The target is calmodulin, with this sequence: MADQLTEEQIAEFKEAFSLFDKDGDGTITTKELGTVMRSLGQNPTEAELQDMINEVDADGNGTIDFPEFLTMMARKMKDTDSEEEIREAFRVFDKDGNGFISAAELRHVMTNLGEKLTDEEVDEMIREADIDGDGQVNYEEFVTMMTTK

The starting minibinder is: MSRAKLYRLKVKILKALFERVHPGSPFFTFLFDYQEIAFKNYEKLSEEEKEKRKKYAEIVENMYNSMAKLFFLNR

This is the structural model for those sequences.
């Protein structure tokens, strides 16, 4: 699983891991995770911190090392048996089931996610992906929009 | 709209899709929420802390982009 990542992806995940590994000792403990969260103004309980660590801690030793972080990232984000589930998730945006996302559909979804966008903002998101200029975005164009910096 | 806002909107979309596929993922929920949490009351922070949060935001943005690529690509 982790060996399916590019060197660039590994480097980016390592840099992000460093945000949580303040001591630089290669592990994230509940103590370190709690320190990071409290520095951001959060107040997690010990049970909450333990639940978060347990999600990623494959060998059950109470910590997350970088290989475990990478493995969980690859497993959750790139589950090879989940392609139909991802297609189902895409249908959240394709309410008409026609294989395209319109500006109206995107606006509706973003409103349900708590974001009120102006018509210009919705059009801007669509333009980022809409190669043929028809005001609609197919699945491939949507993926391009989501994966481009 | 600003790049920061566009990025935040994309992260909300990714989070919503991820949670439909993988419900009950508290560590990943925190990862998706990281920037929103980090920029809450941003204007009240010292200039040193603001700069630190900007640097962390760039790191997290790269992480989100890589997460999106894994989620949507290389199937």
């Amino acid at each position: 699983m982790a060996d399916q990542l590019t060197e660039e992806q590994i480097a980016e995940f390592k840099e992000a891991f460093s945000l949580f590994d303040k001591d630089g000792d290669g592990t994230i403990t509940t103590k370190e995770l709690g320190t990071v969260m409290r520095s951001l103004g959060q107040n997690p309980t010990e049970a909450e911190l333990q639940d978060m660590i347990n999600e990623v801690d494959a060998d059950g030793n109470g910590t997350i090392d970088f290989p475990e972080f990478l493995t969980m990232m690859a497993r959750k984000m790139k589950d090879t048996d989940s392609e139909e589930e991802i297609r189902e998730a895409f249908r959240v945006f394709d309410k008409d089931g026609n294989g395209f996302i319109s500006a109206a559909e995107l606006r509706h979804v973003m409103t349900n996610l708590g974001e009120k966008l102006t018509d210009e903002e919705v059009d801007e998101m669509i333009r980022e992906a809409d190669i043929d200029g028809d005001g609609q975005v197919n699945y491939e164009e949507f993926v391009t929009m989501m994966t481009t910096k | 709209m600003s790049r920061a806002k566009l990025y935040r909107l994309k992260v909300k979309i990714l989070k919503a899709l991820f949670e439909r596929v993988h419900p009950g993922s508290p560590f990943f929920t925190f990862l998706f929420d990281y920037q929103e949490i980090a920029f809450k009351n941003y204007e009240k922070l010292s200039e040193e802390e603001k700069e630190k949060r900007k640097k962390y935001a760039e790191i997290v943005e790269n992480m989100y982009n890589s997460m999106a690529k894994l989620f949507f690509l290389n199937r």

All structures and binding effects described here are computed predictions, and none has been measured.

What happens on changing the binder's alanine 68 to aspartate, where helix 3 rests against the target's Thr147? Predicted affinity decreases sharply, and the starting design remains the incumbent. The mutant has no reliable bound pose, probably because a charged group fits poorly in a snug site.

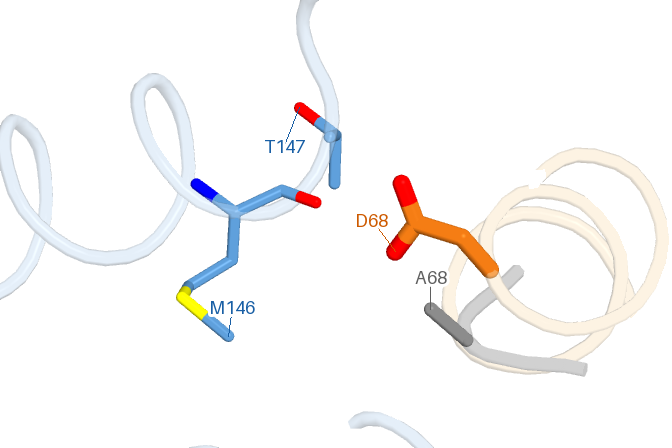
Alanine 68 to aspartate, with the old side chain gray, the new one orange, and target Met146 and Thr147 blue. In every panel, a dashed line is a polar contact in that particular model; the text follows the consensus of the predictions, so the two can differ.

Does changing methionine 1 to tyrosine matter, given that this end of the binder touches target Glu124? Predicted affinity is essentially unchanged, so the incumbent stays. Tyr1 finds no lasting partner, suggesting that the original contact contributes little.

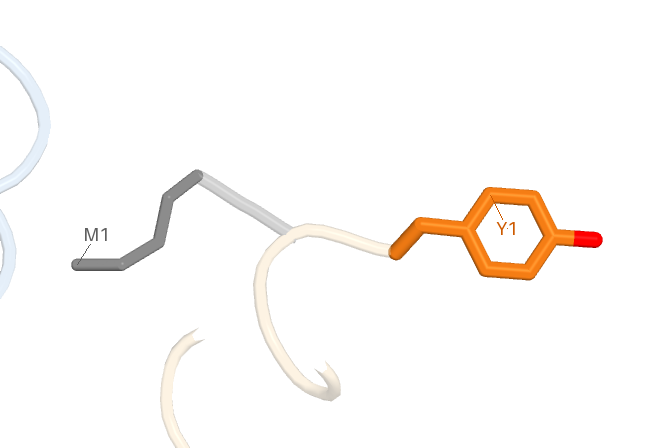
Methionine 1 to tyrosine, with the old binder overlaid on the new pose and no target residue near enough to draw.

What about phenylalanine 71 to serine, at a helix 3 position that contacts target Met77 and Ile86 and shares a backbone hydrogen bond with Met77? The mutant underperforms in silico and is dropped. Ser71 only grazes target Met77 and Glu83, and binder Phe72 loses target Thr147. Lost nonpolar packing is the likely cost.

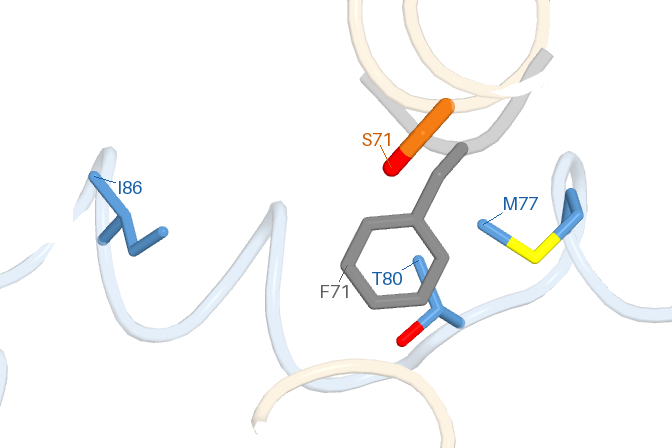
Phenylalanine 71 to serine, beside target Met77, Thr80 and Ile86.

Binder Ser66, in helix 3, hydrogen-bonds to target Glu12 and touches Phe13, so what does serine 66 to leucine do? The two designs are about level in silico, and serine stays. Leu66 lies against target Gln9 and Phe13, and this packing may offset the missing hydrogen bond.

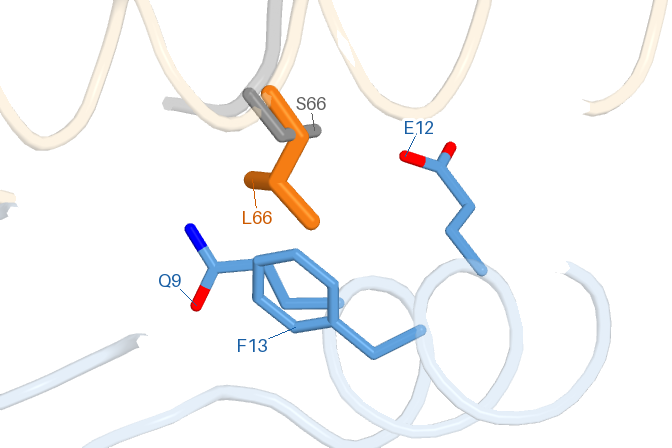
Serine 66 to leucine, beside target Gln9, Glu12 and Phe13.

How does the binder respond to phenylalanine 30 to glutamate together with leucine 73 to alanine? In helix 2, Phe30 sits among target Phe20, Leu33, Met37, Leu40 and Met52, while Leu73 in helix 3 meets target Val143 and Thr147. The pair is rejected after a large decrease in predicted affinity, with no dependable pose. Burying a charge and shortening a nonpolar side chain could both contribute.

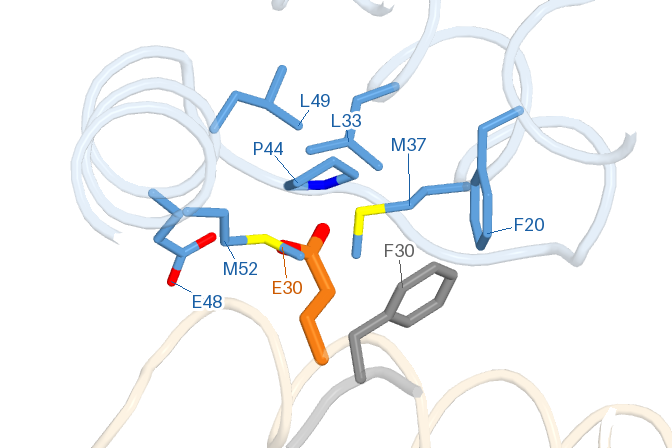
Phenylalanine 30 to glutamate, overlaid on the earlier pose near target Phe20, Leu33, Met37 and Met52.

What follows from phenylalanine 18 to asparagine, where binder helix 1 leans on target Lys76 and Met77? This mutant heavily underperforms the incumbent in silico and cannot be placed with confidence. A small polar amide presumably cannot cover the surface that the ring does.

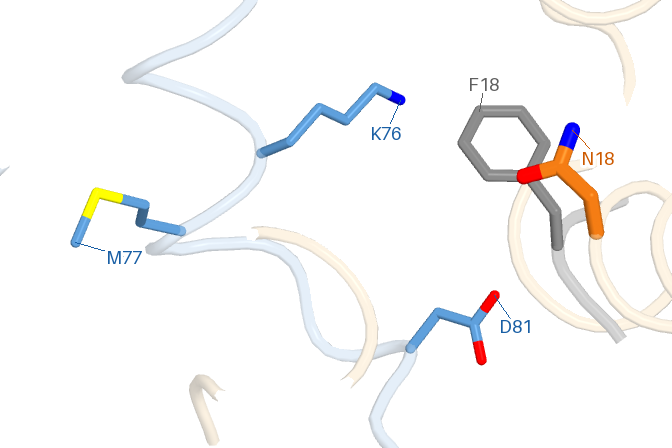
Phenylalanine 18 to asparagine, beside target Lys76, Met77 and Asp81.

What does a charge reversal, lysine 69 to glutamate, do where helix 3 touches target Thr147? Predicted affinity increases, and the mutant becomes the incumbent. Glu69 hydrogen-bonds to target Gln9 and forms a salt bridge with Lys149, so an acid appears to suit these neighbors better. Among other shifts, binder Lys10 gains a salt bridge with target Glu128.

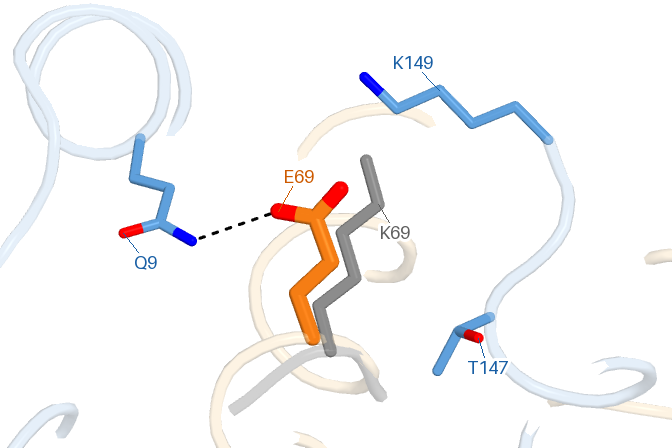
Lysine 69 to glutamate, beside target Gln9, Thr147 and Lys149.

How about lysine 10 to tryptophan, in helix 1? Besides pairing with target Glu128, this lysine hydrogen-bonds to the backbone of Met145 and Thr148 and lies along Met145 and Met146. Predicted affinity decreases steeply, ruling the mutant out. No convincing pose emerges, perhaps because the bulky ring crowds the site and cannot reproduce those polar contacts.

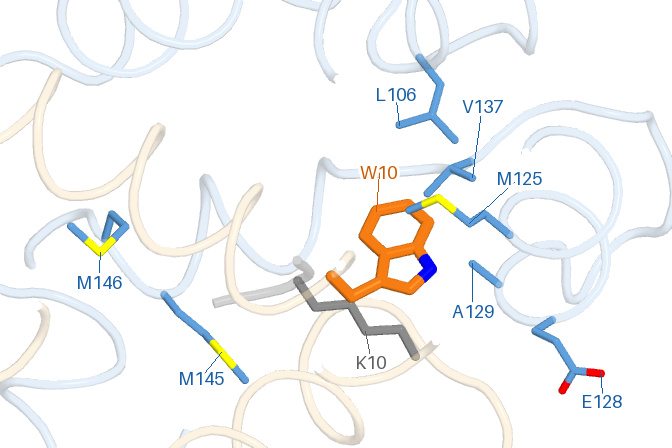
Lysine 10 to tryptophan, among target Met125, Glu128, Met145 and Met146.

What if leucine 17 to lysine accompanies methionine 67 to valine? Leu17 in helix 1 contacts target Ala89, Phe93 and Phe142, and Met67 in helix 3 contacts target Phe13, Met73 and Met77. The incumbent far outperforms this mutant in silico. The pose is uncertain, and either a buried charge or valine's shorter reach could be responsible.

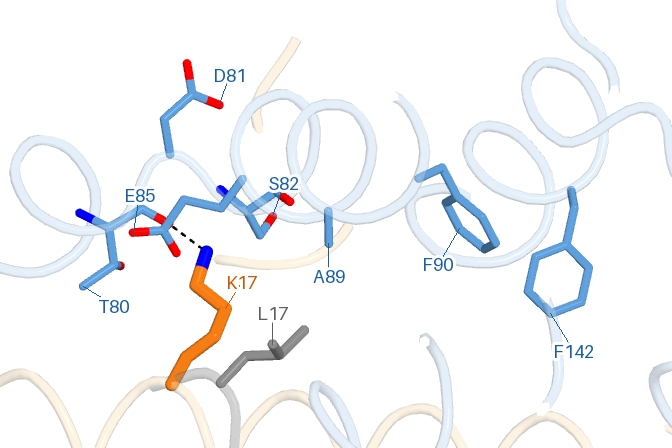
Leucine 17 to lysine, near target Glu85, Ala89, Phe90 and Phe142.

How does lysine 10 to arginine fare at the position linking target Glu128, Met145, Met146 and Thr148? Predicted affinity barely moves, and lysine is retained. Arg10 keeps the backbone hydrogen bonds and the Met146 contact but lacks the salt bridge, suggesting that a long, flexible hydrogen-bond donor matters more than that ion pair.

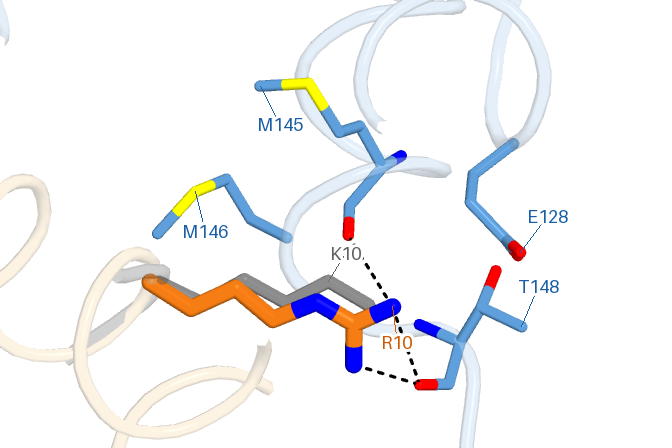
Lysine 10 to arginine, beside target Glu128, Met145, Met146 and Thr148.

What comes of combining phenylalanine 28 to tyrosine with phenylalanine 71 to tyrosine? Phe28 in helix 2 touches target Glu55, Met72, Met73, Lys76 and Met77, while binder Phe71 rests on target Met77 and Ile86. Predicted affinity decreases greatly, so both phenylalanines stay. No trustworthy pose remains. Hydroxyl groups may be costly to bury here, though neither mutation can be singled out.

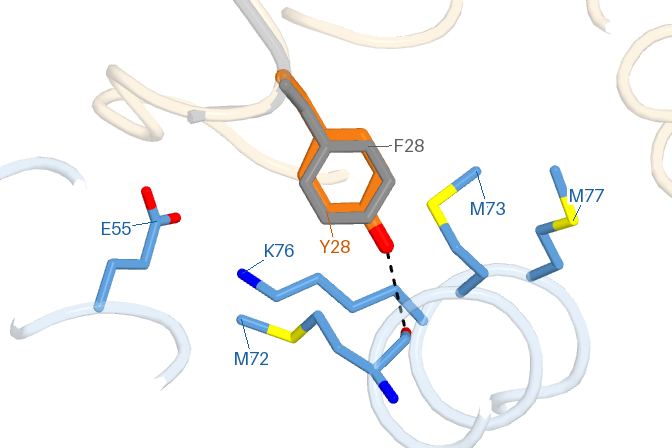
Phenylalanine 28 to tyrosine, among target Glu55, Met72, Met73, Lys76 and Met77.

What does phenylalanine 30 to glutamate do alone, in the pocket of target Phe20, Leu33, Met37, Leu40 and Met52? It underperforms the incumbent by a wide margin in silico, again without a reliable pose. This mutation is therefore damaging by itself, probably because it puts a carboxylate in oily surroundings.

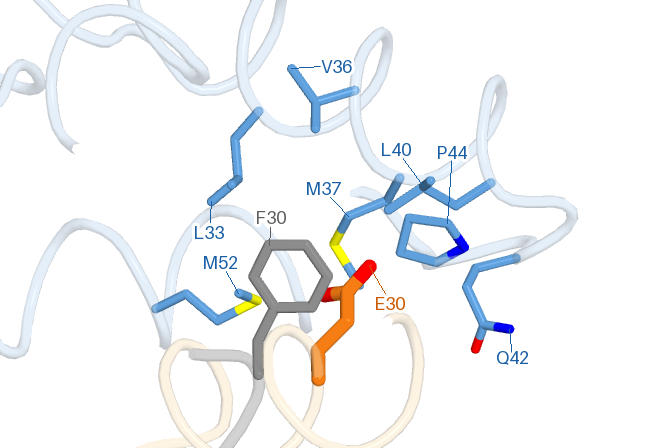
Phenylalanine 30 to glutamate, overlaid on the earlier pose near target Leu33, Val36, Met37, Leu40 and Met52.

And arginine 20 to glutamate with leucine 70 to phenylalanine? Arg20 in helix 1 touches target Ala89 and Val92, and Leu70 in helix 3 touches target Leu5, Phe13, Met77 and Lys78. A large decrease in predicted affinity leaves the incumbent in place. Glu20 has no stable partner, while Phe70 trades target Phe13 and Lys78 for Met73 and Ala74. An added acid near an acidic target may hurt, as may the altered packing, but the effects cannot be separated.

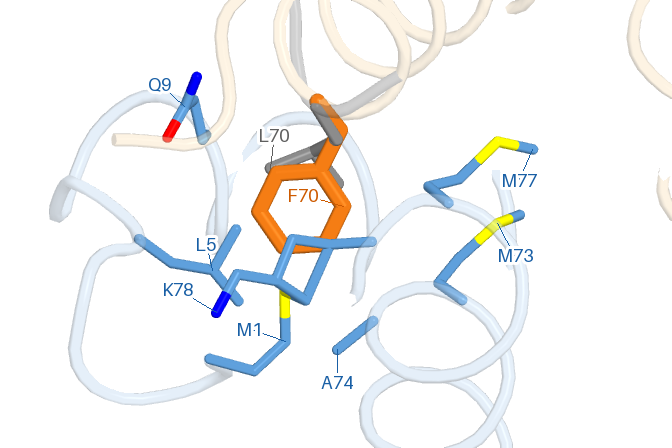
Leucine 70 to phenylalanine, near target Leu5, Met73, Ala74 and Met77.

What is the effect of phenylalanine 30 to leucine, in the pocket lined by target Phe20, Leu33, Met37, Leu40 and Met52? The mutant roughly matches the incumbent in silico and is not adopted. Leu30 still reaches target Phe20, Met37 and Met52, so nonpolar character seems more important here than an aromatic ring.

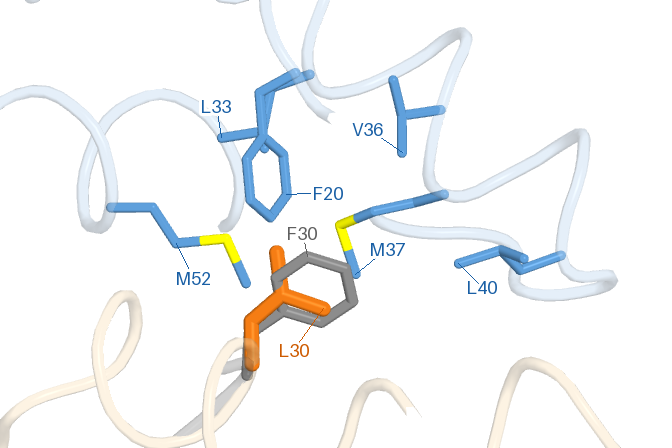
Phenylalanine 30 to leucine, among target Phe20, Leu33, Met37, Leu40 and Met52.

Where does phenylalanine 27 to alanine plus leucine 73 to arginine lead? Phe27 in helix 2 nestles among target Met52, Glu55, Val56, Ile64 and Phe69, while binder Leu73 touches target Thr147. Predicted affinity decreases drastically, and the pair is discarded. The binder has no clear placement. Emptying the pocket around its Phe27 is a plausible cause, although the arginine may contribute.

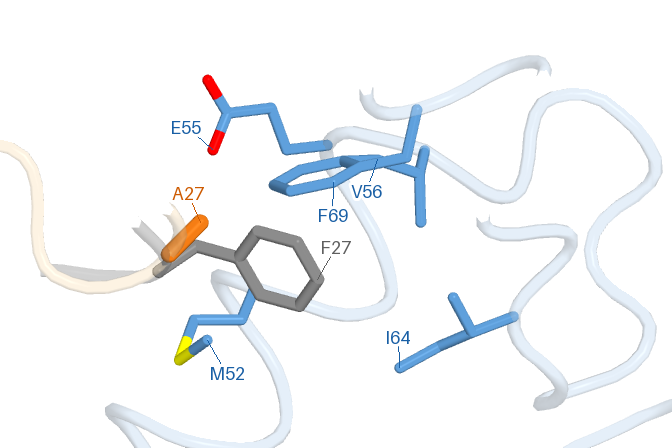
Phenylalanine 27 to alanine, among target Met52, Glu55, Val56, Ile64 and Phe69.

What happens in helix 2 with tyrosine 34 to phenylalanine and isoleucine 37 to glutamate? The tyrosine touches target Phe20 and Leu40, and the isoleucine touches target Leu40 and Gln42. The mutant outperforms the incumbent in silico and replaces it. Phe34 adds target Leu19 and Val36 to the old contacts, while Glu37 keeps only Leu40. Removing the hydroxyl may let the ring settle into this nonpolar patch, but the gain belongs to the pair.

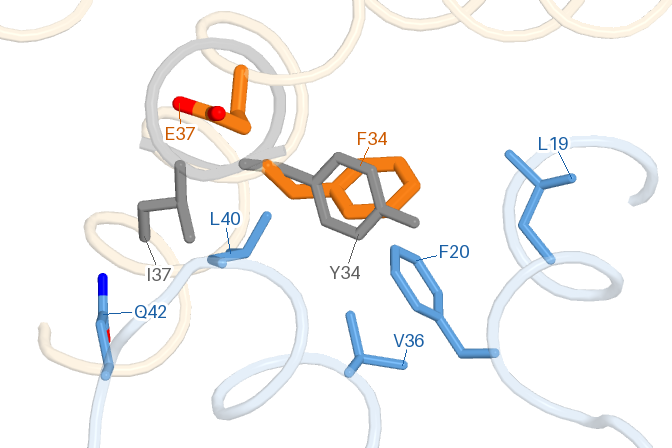
Tyrosine 34 to phenylalanine and isoleucine 37 to glutamate, beside target Leu19, Phe20, Val36, Leu40 and Gln42.

With that ring against target Leu19, Phe20, Val36 and Leu40, what does phenylalanine 34 to leucine do? Predicted affinity holds about steady, and phenylalanine stays. Leu34 touches only target Phe20, so its own contacts do not explain the tie. Elsewhere, binder Ser25 regains a hydrogen bond to target Glu55, which may compensate.

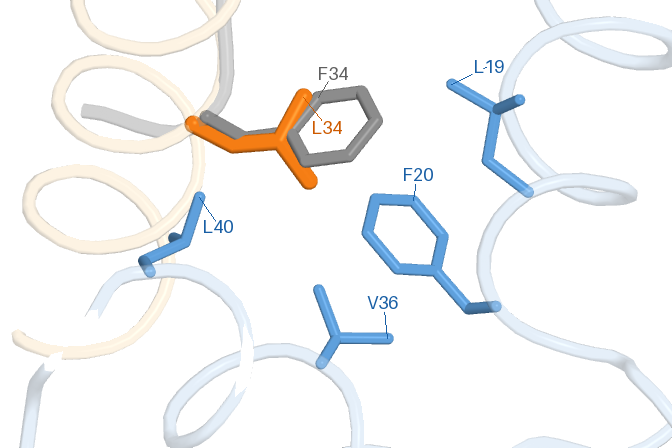
Phenylalanine 34 to leucine, beside target Leu19, Phe20, Val36 and Leu40.

The best design carries tyrosine 34 to phenylalanine, isoleucine 37 to glutamate and lysine 69 to glutamate. It far outperforms the starting design in silico and has a confidently modelled interface. Its sequence is: MSRAKLYRLKVKILKALFERVHPGSPFFTFLFDFQEEAFKNYEKLSEEEKEKRKKYAEIVENMYNSMAELFFLNR

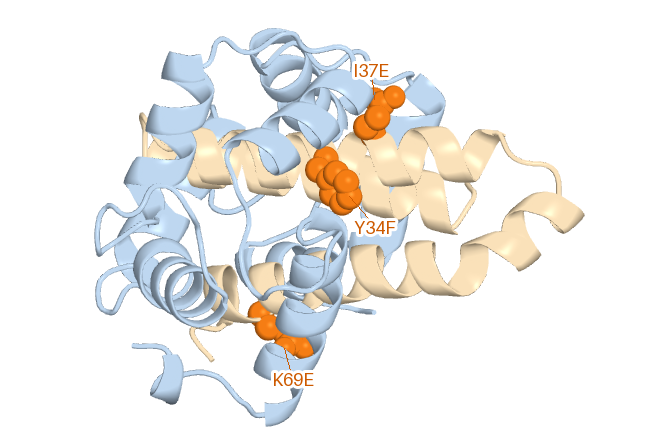
The final complex, with calmodulin pale blue, the binder pale orange and the changed side chains as orange spheres.

The predictions favor a binder that fills calmodulin's nonpolar pockets from all three helices. In helix 2, Phe27, Phe28, Phe30 and Phe34 carry much of the packing, and leucine serves about as well at 30 or 34. Large nonpolar side chains are also favored at binder positions 18 and 71. The binder's Ile13, Leu17, Met67, Leu70 and Phe72 extend this surface, although their individual importance, like that of Phe27 and Phe28, is not isolated.

Among the binder's polar positions, the predictions favor lysine or arginine at 10, reaching the target's backbone, and glutamate over lysine at 69, near target Gln9. They argue against an acid at 30 or 68, tryptophan at 10, and small polar replacements for the rings at 18 and 71.